Fitting a nanobody to a bacterial helix-turn-helix protein

A tryptophan, offering both a broad aromatic face and a hydrogen-bond donor, was the most distinctive residue of this site. It sat on a helix of the target, a helix-turn-helix domain-containing protein from Escherichia coli, near a glycine-rich loop. The binder was a nanobody, numbered here sequentially along its chain.

Target sequence: MDKNETLLLTTSRIREMLGGISRVTFLNWRKKWEAAGTPFPEPLHNLSVSSRHIYRYHDVVKFFESVGIISDSDNQ

Starting nanobody: QVQLVESGGGLVQAGGSLRLSCAASGSIFKILVMGWYRQAPGKQREVVATSDDNGYLNYADSVKGRFTISRDNDKNTVDLQMNNLKPEDTADYYCRAIVELPDGLWRIYWGQGTQVTVSS

Here is the predicted structure of the unmutated complex.
Amino acid sequence: MDKNETLLLTTSRIREMLGGISRVTFLNWRKKWEAAGTPFPEPLHNLSVSSRHIYRYHDVVKFFESVGIISDSDNQ
Amino acid sequence: QVQLVESGGGLVQAGGSLRLSCAASGSIFKILVMGWYRQAPGKQREVVATSDDNGYLNYADSVKGRFTISRDNDKNTVDLQMNNLKPEDTADYYCRAIVELPDGLWRIYWGQGTQVTVSS
Repeated sequence: MDKNETLLLTTSRIREMLGGISRVTFLNWRKKWEAAGTPFPEPLHNLSVSSRHIYRYHDVVKFFESVGIISDSDNQ
Repeated sequence: QVQLVESGGGLVQAGGSLRLSCAASGSIFKILVMGWYRQAPGKQREVVATSDDNGYLNYADSVKGRFTISRDNDKNTVDLQMNNLKPEDTADYYCRAIVELPDGLWRIYWGQGTQVTVSS
């Protein structure tokens, strides 16, 4: 288990990783990615409460790598 | 490849102003996000200001009202006007862009940084 990570991400944290983009920009990018056949990862439905989506950090980083974006990573 | 080049850093007295500029060049289909980060000694790199794909401007709370980001999509530049500078604004300032390349991939690029020193 990774320390203090950040095994889990909110949508707000993901937007911060992308430079503090707006909710509208993030939604538009998700539509573009889906249309290109590379949809953004599904949230963890068991951990997503009401209107707040929770994502696994590994899934998000792997997605960013697949579309060419490289996010920060923990070095062991 | 894509290159980001910053300019405009330097030494300024508290209360003064500086304008940073960053130009992106190379094989670019579209710049999706462009903006400024900073890192002071012993601190984590933090966002200062960014301009996203829809023109949304994001500012760190500590610079709101003092800094203004402006973006020129025709020239692929982003400028940061820094007014009423304070000693705590002293840092290395980095331009960062998220770029869509002609092959459809997205890449993050960083500039080499420019030093801003605000003397009291």

All structures were computed, so every effect on binding is a prediction and none was measured. Each step mutated the parent sequence, the best nanobody up to that point.

The first step put isoleucine in place of Leu32, in CDR1, and was predicted to impair binding severely. Leucine had rested against that tryptophan, the target's Trp29, whereas the variant could not be placed reliably. Isoleucine branches closer to the backbone and may have crowded this spot.

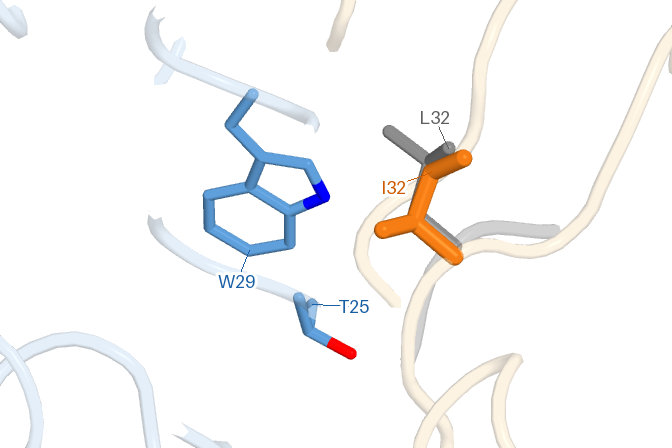
Isoleucine in place of Leu32 near target Thr25 and Trp29, with the old side chain gray, the new one orange and target residues blue. Here and below, any dashes link polar atoms that lie close in one sampled model; the text follows the consensus of the predictions, so the two can differ.

Tryptophan in place of Arg96 and arginine in place of Leu105, both in CDR3, were together predicted to improve binding. Arg96 had hydrogen-bonded to the backbone of target Met17; the tryptophan instead lay against target Leu18 and Gly19, and nanobody Asn58 gained a bond to the Gly19 backbone. Position 105 only grazed target Val67 and Gly68 either way. The new nonpolar contact seemed the likelier cause, though neither mutation was tested alone. Both entered the parent sequence.

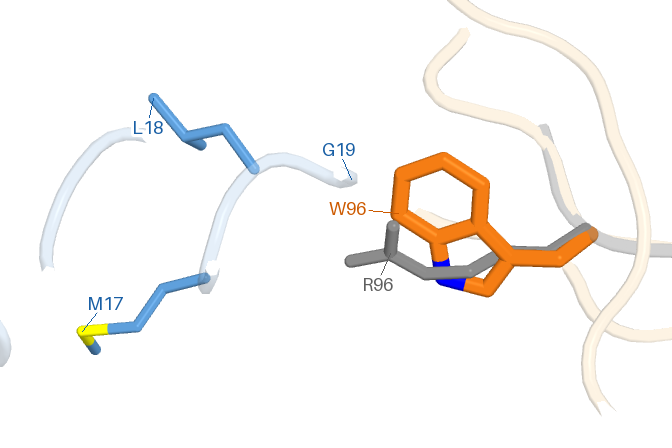
Tryptophan in place of Arg96, with target Met17, Leu18 and Gly19.

Serine in place of Asp103 left predicted binding about the same. Neither residue at this CDR3 position kept a lasting contact with the target, and the mutation was not retained.

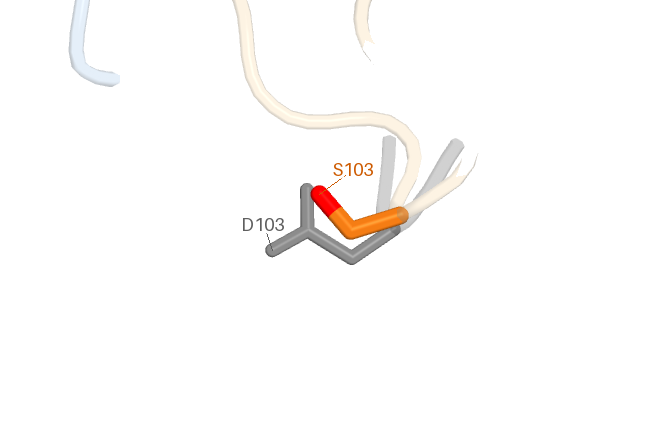
Serine in place of Asp103, with no target residue close enough to draw.

In CDR2, serine in place of Asp52 was predicted to impair binding. The aspartate had nestled against target Ile21 and Thr25, hydrogen-bonding to the Ser22 backbone and the Ser22 and Thr25 side chains. Serine, shorter and uncharged, merely brushed Ile21. New backbone contacts from nanobody Tyr37 to target Glu16 and Gly19 apparently could not compensate, and Asp52 stayed.

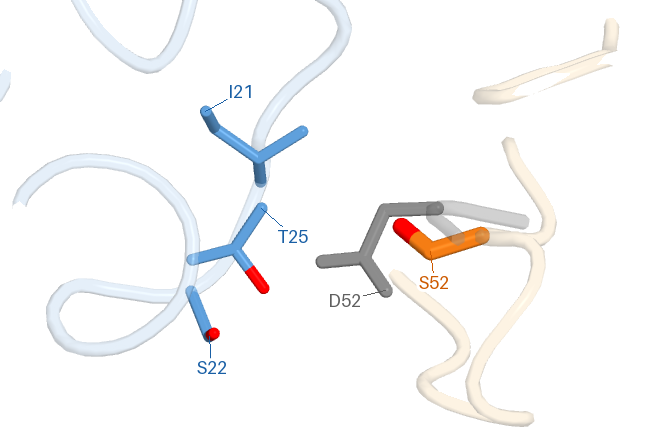
Serine in place of Asp52, with target Ile21, Ser22 and Thr25.

Valine in place of Asp53, combined with tryptophan in place of Tyr56, was predicted to impair binding greatly. Tyr56 had covered target Ile21 and Ser22, while Asp53 lightly touched Thr25 and Trp29. Neither replacement held a contact, the nanobody shifted, and its Asp52 lost hold of target Ile21 and Ser22. The pair was dropped, with the blame unassigned.

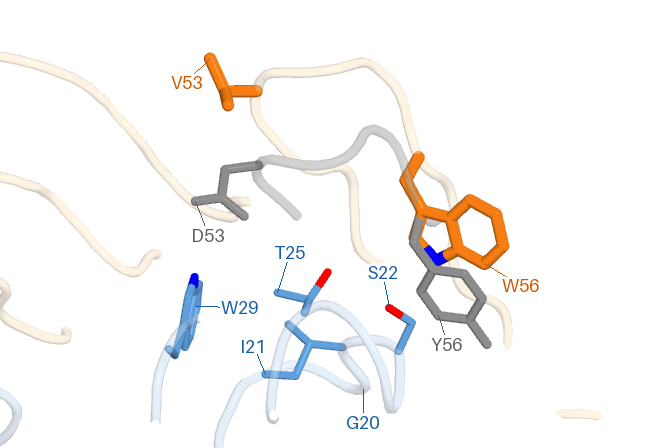
Valine in place of Asp53 and tryptophan in place of Tyr56, with target Ile21, Ser22, Thr25 and Trp29.

With histidine in place of Arg107, predicted binding hardly changed. The CDR3 arginine had skimmed target Gly68, Ile69 and Ser71. Histidine formed a hydrogen bond to the Gly68 backbone, but a bond that competes with water can be worth little. The parent sequence stood.

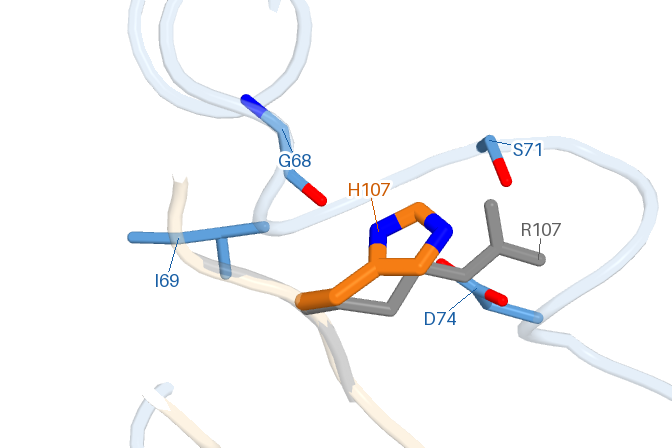
Histidine in place of Arg107, with target Gly68, Ile69 and Ser71.

Valine in place of Thr50, in CDR2, was predicted to impair binding sharply. Both residues sat against target Gly19, but only threonine could hydrogen-bond to its backbone. Because the two are nearly the same shape, this comparison pointed to the hydroxyl, and threonine was kept.

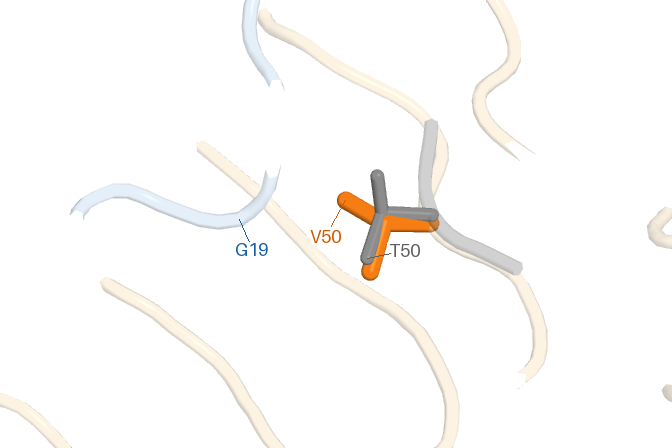
Valine in place of Thr50, with target Gly19.

The next step, threonine in place of Asn58 with glutamate in place of Arg107, was predicted to impair binding badly. Asn58, in CDR2, had bonded to the target's Gly19 backbone and leaned on Gly20, while Arg107 made only glancing contact. The variant gave no trustworthy complex to explain the loss, and both mutations were discarded.

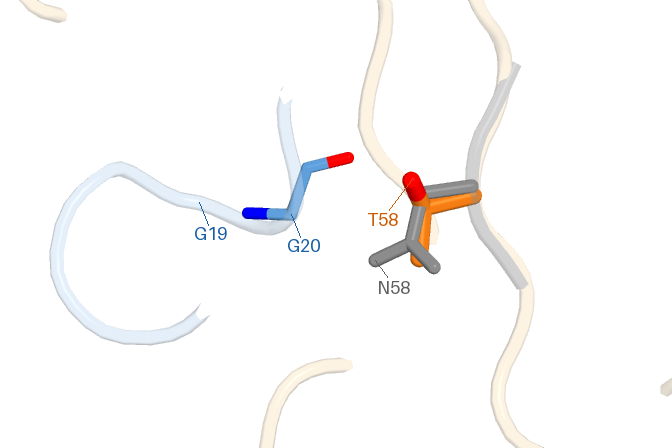
Threonine in place of Asn58, with the variant laid onto the earlier pose beside target Gly19 and Gly20.

Leucine in place of Ile108 made no appreciable difference to predicted binding. Either CDR3 side chain gave target Ile69 a hydrophobic partner. Elsewhere, nanobody Val33 gained contact with target Ile21, while nanobody Trp106 lost its contact with Lys32 and its backbone bond to Ile69. Isoleucine remained.

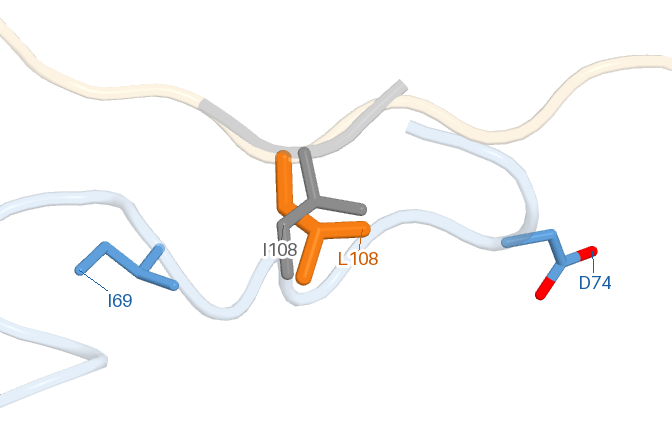
Leucine in place of Ile108, with target Ile69 and Asp74.

Valine in place of Ile98 was predicted to impair binding. This CDR3 isoleucine had bridged target Leu18 and Trp29. One carbon smaller, valine lost Leu18 and scarcely reached Trp29, probably leaving a hydrophobic gap. It was set aside.

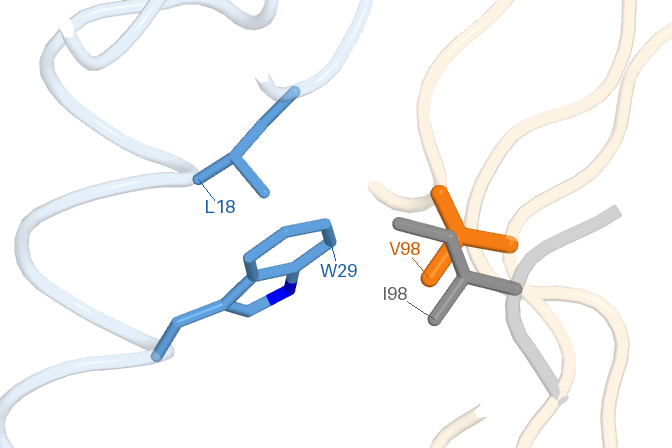
Valine in place of Ile98, with target Leu18 and Trp29.

Tyrosine in place of Thr50 was predicted to impair binding heavily. The bond to target Gly19 disappeared and the nanobody moved. Tyrosine contacted target Ile21, Ser22 and Thr25, while Asp52 was displaced from Ile21 and the Ser22 backbone. The ring's hydroxyl presumably lay too far out to do threonine's job, and the mutation was rejected.

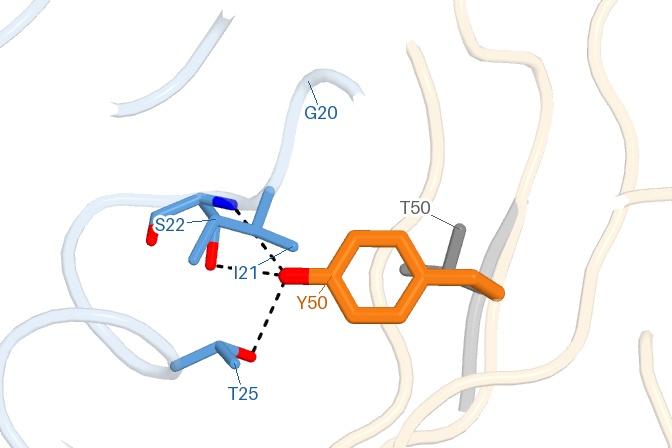
Tyrosine in place of Thr50, with the old binder laid onto the new pose beside target Ile21, Ser22 and Thr25.

Proline in place of Arg107 was predicted to improve binding. Like arginine, it met the target only lightly, now at Gly68 and Ile70. Nanobody Ile108 gained contact with target Ser71, although Trp106 lost its backbone bond to target Ile69. These contacts did not clearly explain the gain; proline may have stiffened CDR3 in a suitable shape. The variant became the parent sequence.

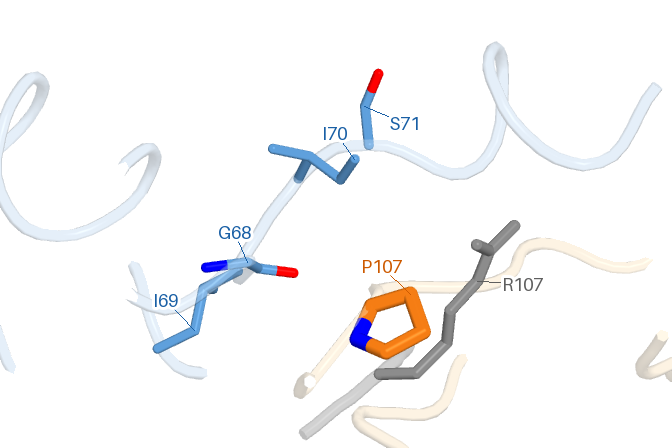
Proline in place of Arg107, with target Gly68, Ile69, Ile70 and Ser71.

Glutamate in place of Asn58, together with aspartate in place of Tyr109, was predicted to impair binding severely. Asn58 had adjoined target Gly20, and Tyr109, in CDR3, had brushed target Asp72. No dependable arrangement emerged for the variant. Repulsion from Asp72 and loss of the asparagine were both plausible causes, and neither mutation was kept.

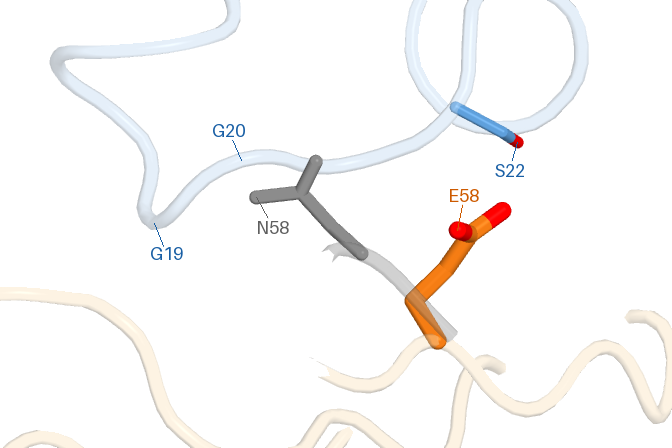
Glutamate in place of Asn58, with target Gly19, Gly20 and Ser22.

Methionine in place of Trp106 was predicted to impair binding. The CDR3 tryptophan had spanned target Trp29, Lys32, Trp33 and Ile69. Methionine reached all but Lys32, and nanobody Ile108 lost target Ser71. A slim, flexible chain probably filled this space less well than a flat ring, and tryptophan stayed.

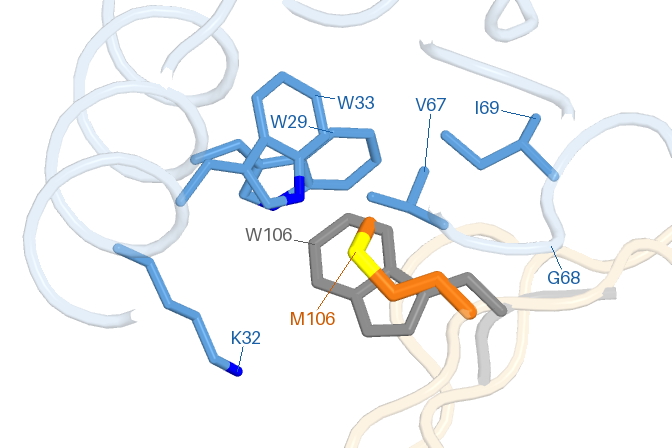
Methionine in place of Trp106, with target Trp29, Lys32, Trp33 and Ile69.

For phenylalanine in place of Ile98, the prediction was a large impairment of binding. The ring kept target Leu18 and Trp29 and added Ile69, but nanobody Trp106 lost Ile69 and Ile108 lost Ser71. The extra contact seemingly came at its neighbors' expense. With valine apparently too small and phenylalanine too large, isoleucine was retained.

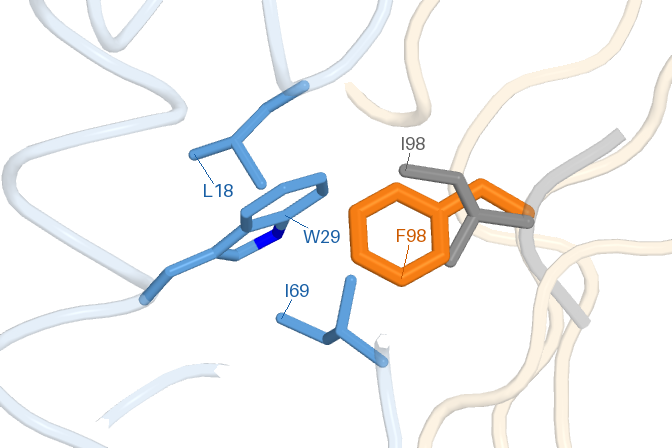
Phenylalanine in place of Ile98, with target Leu18, Trp29 and Ile69.

Glycine in place of Leu32 was predicted to improve binding. It gave up most of leucine's contact with target Trp29, and nanobody Ile108 lost target Ser71. However, nanobody Val33 gained target Ile21, and Glu100 settled against target Lys32. Removing the side chain may have let the surfaces close, consistent with the crowding suspected for isoleucine. Glycine was carried forward.

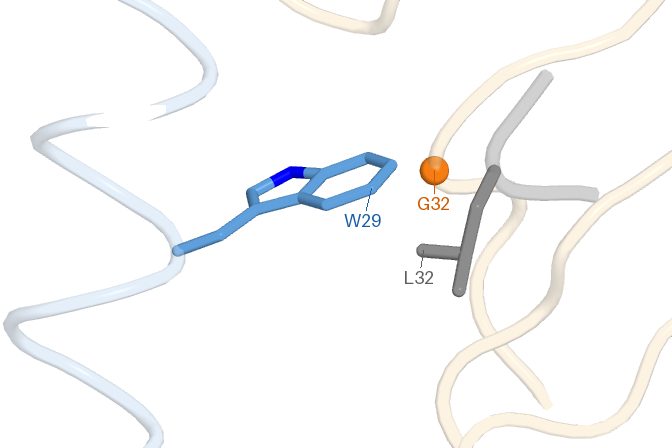
Glycine in place of Leu32, with target Trp29.

The best design thus carried Gly32, Trp96, Arg105 and Pro107. It was predicted to bind far better than the starting nanobody, with a confidently modeled interface.

Final nanobody: QVQLVESGGGLVQAGGSLRLSCAASGSIFKIGVMGWYRQAPGKQREVVATSDDNGYLNYADSVKGRFTISRDNDKNTVDLQMNNLKPEDTADYYCWAIVELPDGRWPIYWGQGTQVTVSS

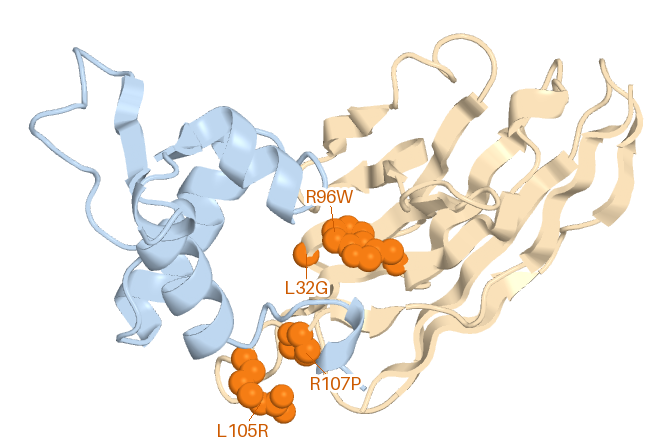
The final complex, with the target pale blue, the binder pale orange and side chains that differ from the start as orange spheres.

For this target, the predictions favored a polar CDR2 along the stretch from Gly19 to Thr25: a small hydroxyl at nanobody position 50 and aspartate at 52, supported by Tyr56 and Asn58, which were only mutated in pairs. Against the target's Leu18, Trp29, Trp33 and Ile69, they favored a hydrophobic CDR3, with isoleucine at 98, tryptophan at 106, isoleucine or leucine at 108 and probably tryptophan at 96. Glycine suited position 32 and proline 107. Salt bridges from nanobody Glu100 to target Lys32 and nanobody Arg45 to target Asp72 were modeled but untested. The changes to avoid were isoleucine at 32, losing the hydroxyl or adding bulk at 50, shortening 52, resizing 98 and giving up the ring at 106.